User: The target is the transcription factor Pcc1 from Methanomicrobiales, possibly just one domain of it, and the binder is a 93-residue minibinder.

Target: MSSPLRMPYEAVFEFKTPMAVRIFESVVPESEDMGRSFASVKLEGENRISLFVQAEDVSALRAALNTWLRLINIADEMQEVVNP

Starting binder: PDPLAALRYAVRAGEEASSDPNADVVVDAGPGSNPFGVRVRVEIRRLASNIVRIRIVFIDDDDGGEEEDIFETFRLRPGSRNSLEVLRRLFLN

Structure prediction before any mutation:
């Protein structure tokens, strides 16, 4: 739970995929606090990961989403290349 | 599919499906009606004036009907009146 007034913008992404465990292991980040945004990833069951992002403003939220959604997409693609 | 492309599609589809910013929206598009090549279902729910939930489901019937869900919940500053406008600025520049 975070302070709504400091980081009032929030997005939660749930990604249901048979590759969830492998994607999670590829992007298991420590909490990333960039001062204006925060993100974490959780493995929820064997086929689902969730990405939680908070940000101070819309610009910071967009930047965090661009970064983290791209990381997840790349990790998904890497599973096909690295672990055929 | 690319999650950013999926989000842009979902916001545009919701906008085209209803002009009422307070209405819940469900769009179901076949493989030939969207850019992803699989069946796509979009659900947009307005949970509060500052909270919008977008659910995007990819259904690949050609590969045994596997589903891939993307859920998004946008919580904006309390008192914000234009959550849909913020989503448009994020995704439909």
């Amino acid at each position: 739970m975070s302070s709504p007034l400091r980081m009032p913008y929030e997005a939660v992404f749930e990604f249901k995929t048979p590759m969830a465990v492998r994607i999670f292991e590829s992007v298991v980040p420590e909490s990333e606090d960039m001062g204006r945004s925060f993100a974490s990833v959780k493995l929820e069951g064997e086929n689902r990961i969730s990405l939680f992002v908070q940000a101070e403003d819309v610009s910071a939220l967009r930047a965090a989403l661009n970064t983290w959604l791209r990381l997840i997409n790349i990790a998904d693609e890497m599973q096909e290349v690295v672990n055929p | 599919p690319d999650p950013l492309a999926a989000l842009r599609y979902a916001v545009r589809a919701g906008e085209e499906a209803s002009s009422d910013p307070n209405a819940d929206v469900v769009v179901d598009a076949g493989p030939g009606s969207n850019p992803f090549g699989v069946r796509v279902r979009v659900e947009i729910r307005r949970l509060a004036s500052n909270i919008v939930r977008i659910r995007i489901v990819f259904i690949d019937d050609d590969d045994g009907g596997e589903e891939e869900d993307i859920f998004e919940t946008f919580r904006l500053r309390p008192g914000s009146r234009n959550s849909l406008e913020v989503l448009r600025r994020l995704f439909l520049n």

Where is the site?

Model: It spans a target strand, from Tyr9 to Lys16, and a helical face running from Val58 to Asp76. Every structure and outcome here is computed, and none has been measured.

User: Would the binder change Asp69→Glu disrupt binding to the target?

Model: No, predicted binding improves greatly, and this variant becomes the template, the best design so far, on which further changes are made. In the binder's fourth strand, Asp69 rests against target Lys16, whereas Glu only grazes target Glu14, Phe15 and Lys16. The longer side chain may place its charge better, but these contacts hardly explain the gain.

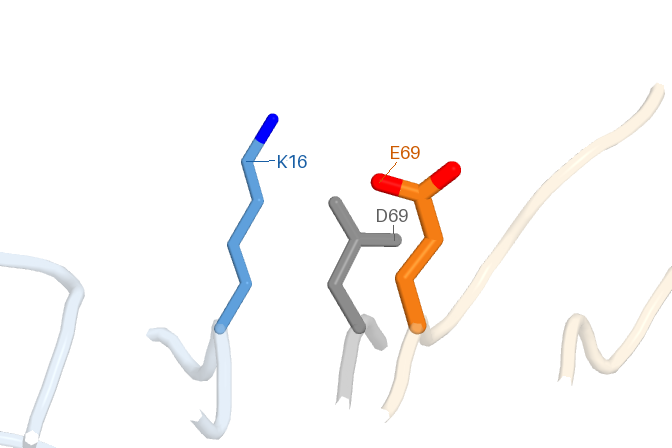
Asp69→Glu beside target Lys16, with the old side chain gray, the new one orange and the target blue. Only one of the repeated predictions is pictured each time, with dashes for its possible hydrogen bonds; the text follows the consensus of the predictions, so the two can differ.

User: Would Glu69→Gln help or hurt the interaction?

Model: It is predicted to hurt, so Glu stays. Gln still brushes target Glu14 and Phe15, but no longer Lys16. Since the two side chains are similar in size, the negative charge probably matters.

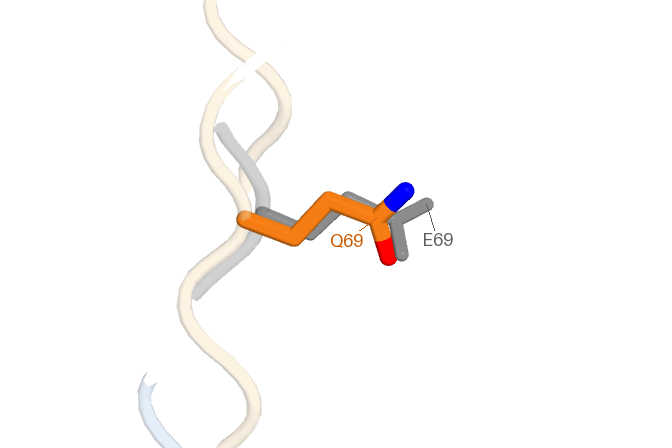
Glu69→Gln, with no target residue near enough to be drawn.

User: Quick check on Arg75→Tyr: gain, loss, or wash?

Model: A large predicted loss. This strand position keeps its backbone hydrogen bond and packing with target Glu10, but neutral Tyr cannot form Arg's salt bridge to it. That charge pair is the likely missing piece.

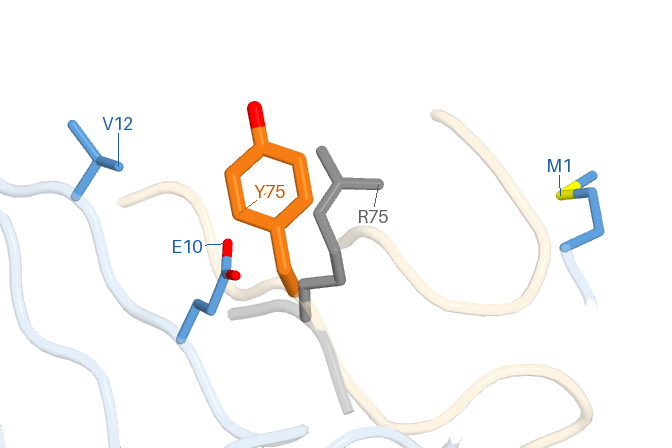
Arg75→Tyr with target Met1, Glu10 and Val12.

User: Is Ile70→Glu deleterious to binding?

Model: Yes, severely so in the model. Ile70 reaches from the strand to lie against target Phe13 and Phe15, while Glu only skims target Glu14 and Phe15. A carboxylate presumably makes a poor partner for that aromatic patch.

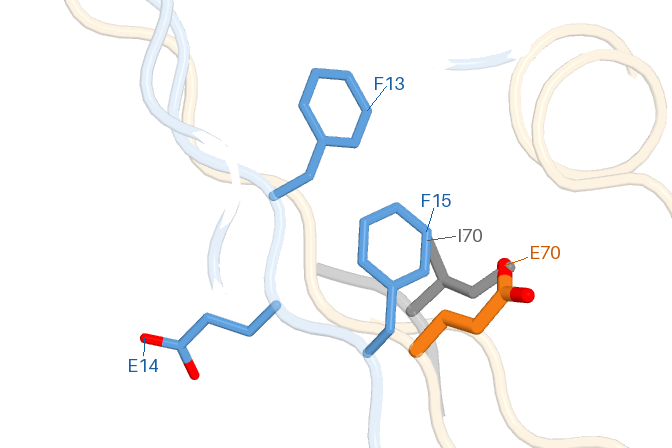
Ile70→Glu with target Phe13, Glu14 and Phe15.

User: What does Leu90→Phe do to affinity?

Model: It sharply reduces predicted affinity. Leu90, in the binder's second helix, sits against target Val58, Leu61 and Arg62. Phe also reaches target Leu65, but binder Arg89 loses its contacts with Val58 and Arg62, suggesting that the ring unsettles the local fit.

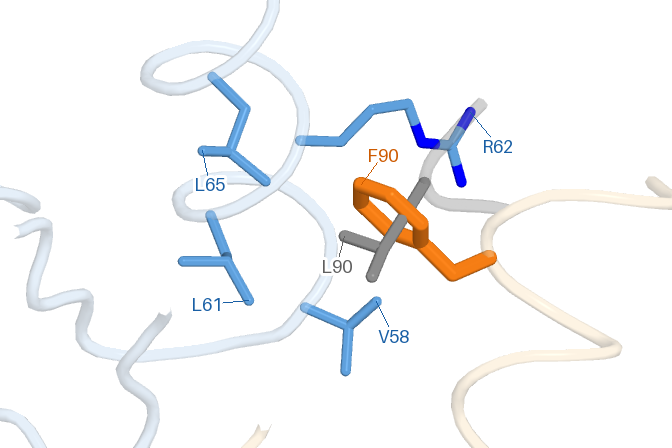
Leu90→Phe with target Val58, Leu61, Arg62 and Leu65.

User: Would Leu92→Trp disrupt binding?

Model: Yes, binding is expected to weaken. Leu92 lies in a loop with no lasting target contact. Trp merely grazes target Arg62, while binder Arg89 leaves target Val58, so the added bulk seems to cost more than it offers.

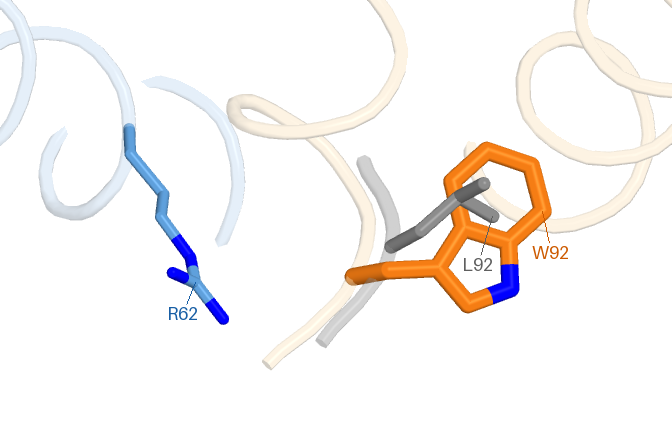
Leu92→Trp with target Arg62.

User: Would Leu4→Tyr help or hurt?

Model: It hurts badly in the prediction. From the binder's first helix, Leu4 touches target Asn66 and Leu69, and Tyr retains only Asn66. The larger, more polar ring probably cannot reproduce the hydrophobic fit between the leucines.

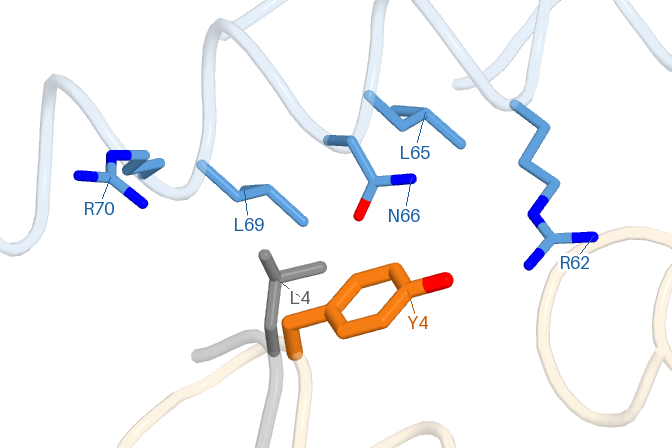
Leu4→Tyr with target Arg62, Leu65, Asn66, Leu69 and Arg70.

User: Is the Arg77→Leu trial a gain, a loss, or a wash?

Model: A computed loss. Arg77, in the loop after the fourth strand, leans on target Pro8, whereas Leu only just reaches target Leu5 and Pro8. Arg's length may be what this position needs.

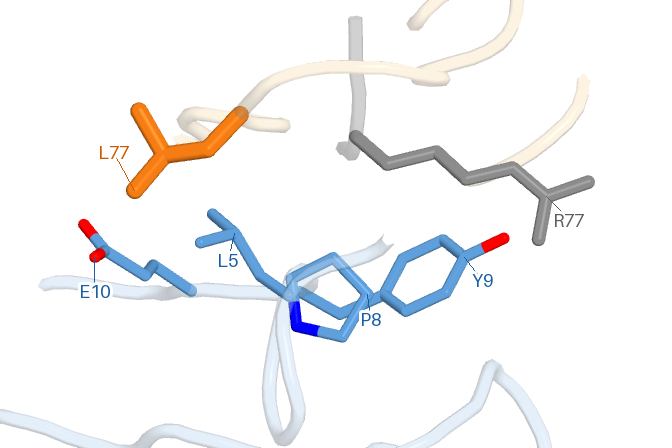
Arg77→Leu with target Leu5, Pro8, Tyr9 and Glu10.

User: Is Glu68→Leu deleterious?

Model: Yes, predicted binding is far worse. Strand residue Glu68 lies against target Phe15, and Leu trades that for a faint touch on target Lys16. A longer, polar side chain may suit this edge of the site better.

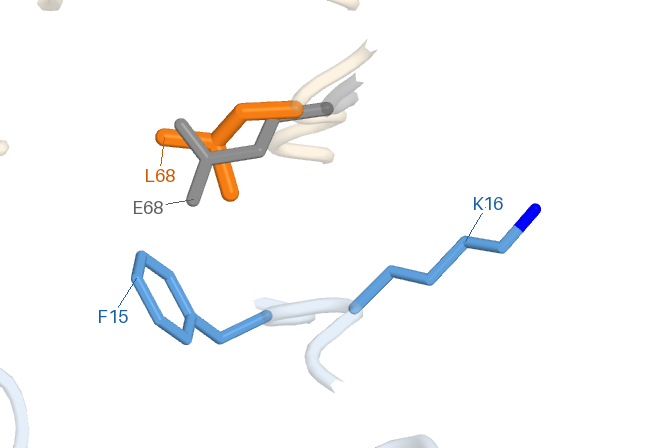
Glu68→Leu with target Phe15 and Lys16.

User: What does Glu72→Asp do to affinity?

Model: It lowers the modelled affinity. Both residues contact target Phe13 from the strand, but the surroundings rearrange: binder Pro3 and Ile70 leave that ring as binder Leu7 and Phe74 meet it. The shorter side chain may support a less favorable arrangement.

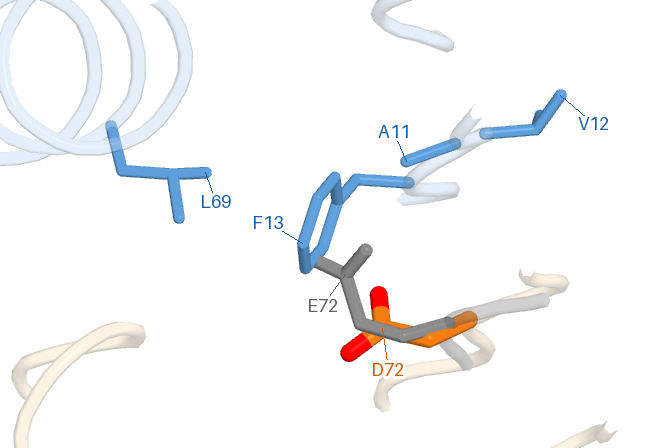
Glu72→Asp with target Ala11, Val12, Phe13 and Leu69.

User: Would Glu72→Lys disrupt binding?

Model: Yes, it is predicted to weaken it. Lys reverses the charge but touches target Phe13 just as Glu does, so the contacts leave this result unexplained.

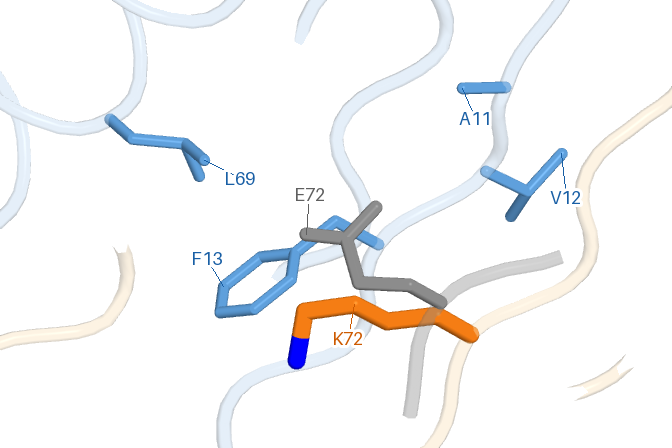
Glu72→Lys with target Ala11, Val12, Phe13 and Leu69.

User: Would Leu90→Lys help or hurt the interaction?

Model: It is expected to hurt greatly. The model cannot place this variant reliably, so its contacts are unknown. Leu90 nestles against target Val58, Leu61 and Arg62, and a positive charge would plausibly be unwelcome beside two hydrophobic residues and an arginine.

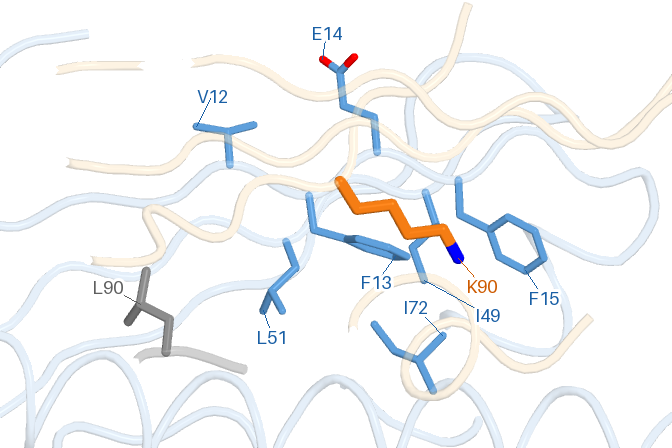
Leu90→Lys laid onto the template's pose, with target residues including Phe13, Phe15, Ile49, Leu51 and Ile72.

User: Quick check on Phe71→Ile: gain, loss, or wash?

Model: A large predicted gain, and Ile71 joins Glu69 in the template. The backbone hydrogen bond to target Glu14 persists. Nearby, binder Glu68 gains a hydrogen bond to target Thr17, and binder Glu69 gains packing with target Lys16 and a salt bridge to target Arg48. Beta-branched Ile favors strands, so it may steady the pairing for its neighbors.

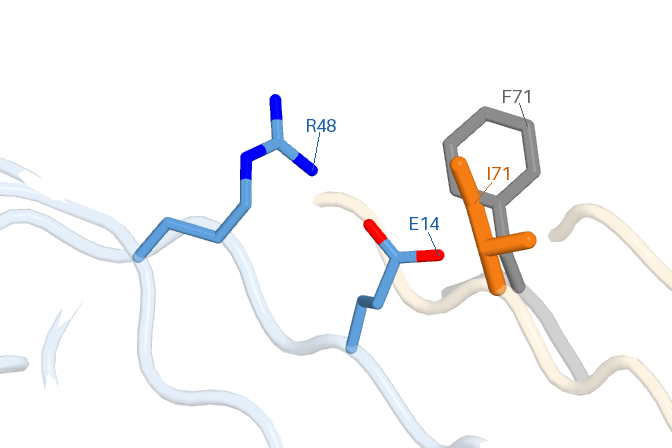
Phe71→Ile with target Glu14 and Arg48.

User: Is Glu72→Phe deleterious to binding?

Model: No, it is predicted to be advantageous, and the template takes on Phe72. Before the change, Glu72 only skims target Ala11, Val12, Phe13 and Leu65. Phe settles against target Phe13 and Leu69, and that hydrophobic fit apparently outweighs some packing lost elsewhere.

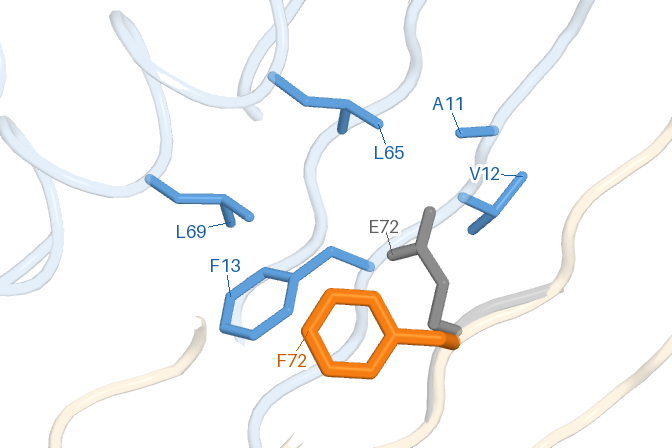
Glu72→Phe with target Ala11, Val12, Phe13, Leu65 and Leu69.

User: What does Asp2→Asn do to affinity?

Model: It leaves predicted affinity about the same, so the template keeps Asp. Either residue rests on target Asn73 from the binder's opening loop, and the charge seems unimportant.

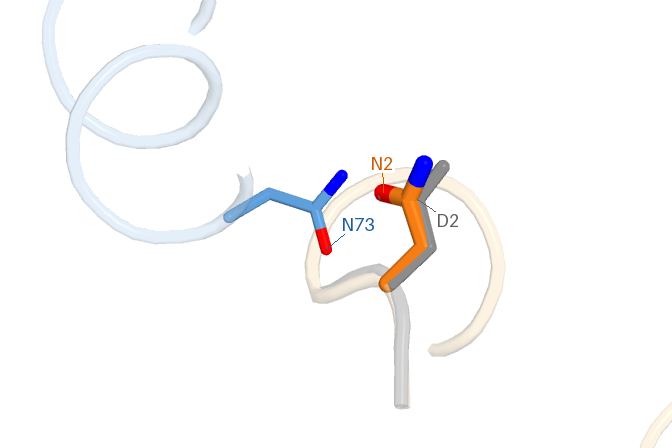
Asp2→Asn with target Asn73.

User: Would Glu69→Trp disrupt binding?

Model: Yes, modelled binding falls. Trp keeps the backbone hydrogen bond to target Lys16 and adds contact with target Phe15, but gives up the salt bridge to target Arg48. Binder Glu68 also loses hold of target Phe15 and Thr17. Together with the Asp and Gln comparisons, this suggests that position 69 needs both negative charge and reach.

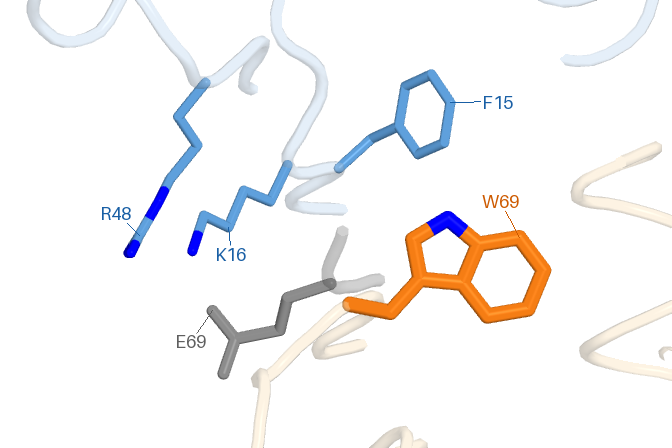
Glu69→Trp with target Phe15, Lys16 and Arg48.

User: Would Glu68→Tyr help or hurt?

Model: The prediction is that it hurts. Tyr stays against target Phe15 but loses Glu's packing and hydrogen bond with target Thr17. As in the Leu trial, a more hydrophobic side chain seems a poor substitute for the flexible acid.

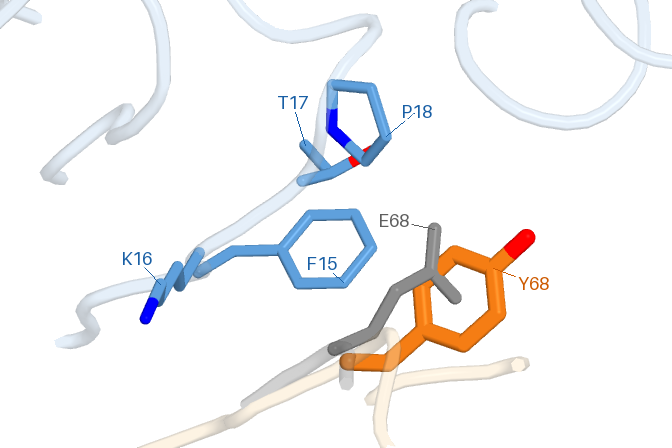
Glu68→Tyr with target Phe15, Lys16, Thr17 and Pro18.

User: Is Phe72→Trp a gain, a loss, or a wash?

Model: A large computed loss. Trp keeps Phe's contacts with target Phe13 and Leu69 and adds target Leu65, so contacts alone do not account for it. The double ring may be too big for the space between the target's strand and helix.

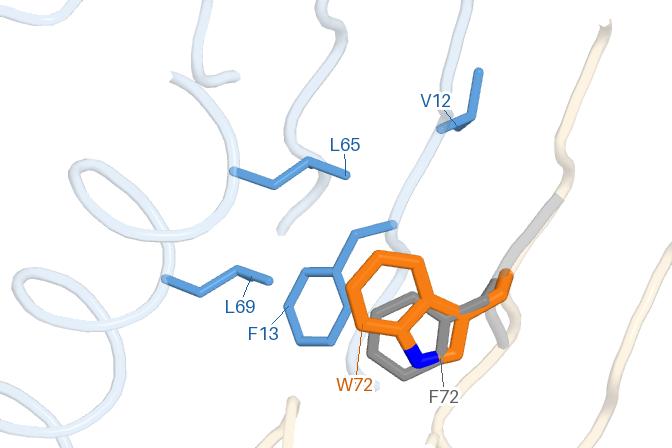
Phe72→Trp with target Val12, Phe13, Leu65 and Leu69.

User: Which design ranks best overall?

Model: The one carrying Asp69→Glu/Phe71→Ile/Glu72→Phe. It is predicted to bind far better than the starting design, with a confidently modelled interface.

Its sequence: PDPLAALRYAVRAGEEASSDPNADVVVDAGPGSNPFGVRVRVEIRRLASNIVRIRIVFIDDDDGGEEEEIIFTFRLRPGSRNSLEVLRRLFLN

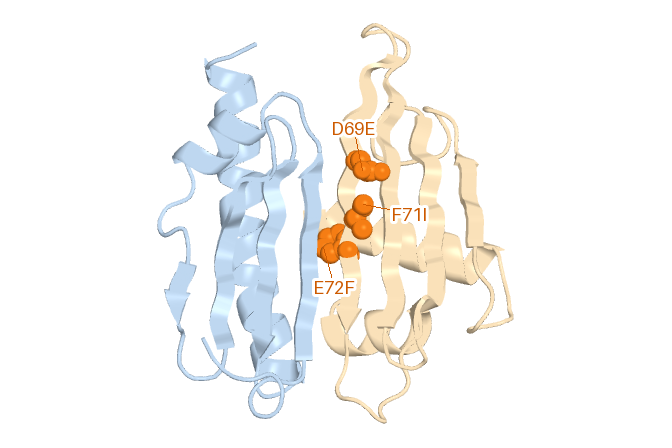
The whole final complex, with the target pale blue, the binder pale orange and the side chains that differ from the start as orange spheres.

User: What does this target want from a binder?

Model: The predictions favor a binder strand whose positions 69, 71, 73 and 75 pair through the backbone with target Lys16, Glu14, Val12 and Glu10. Charged side chains suit its ends: Glu68 for target Thr17, Glu69 for target Arg48, and Arg75 for target Glu10, followed by a long Arg77 against target Pro8. The middle does best with beta-branched Ile71 and with hydrophobic Ile70 and Phe72 covering target Phe13, Phe15 and Leu69.

On the binder's helices, the predictions favor Leu4 against target Leu69 and Leu90 against target Val58. Binder Phe74 and Phe91 also meet the target's helix, though no trial varies them. The things to avoid are charge at binder positions 70 and 90, replacing the charged residues at the strand's ends, and oversized rings at 4, 72, 90 and 92, even when they touch more of the target.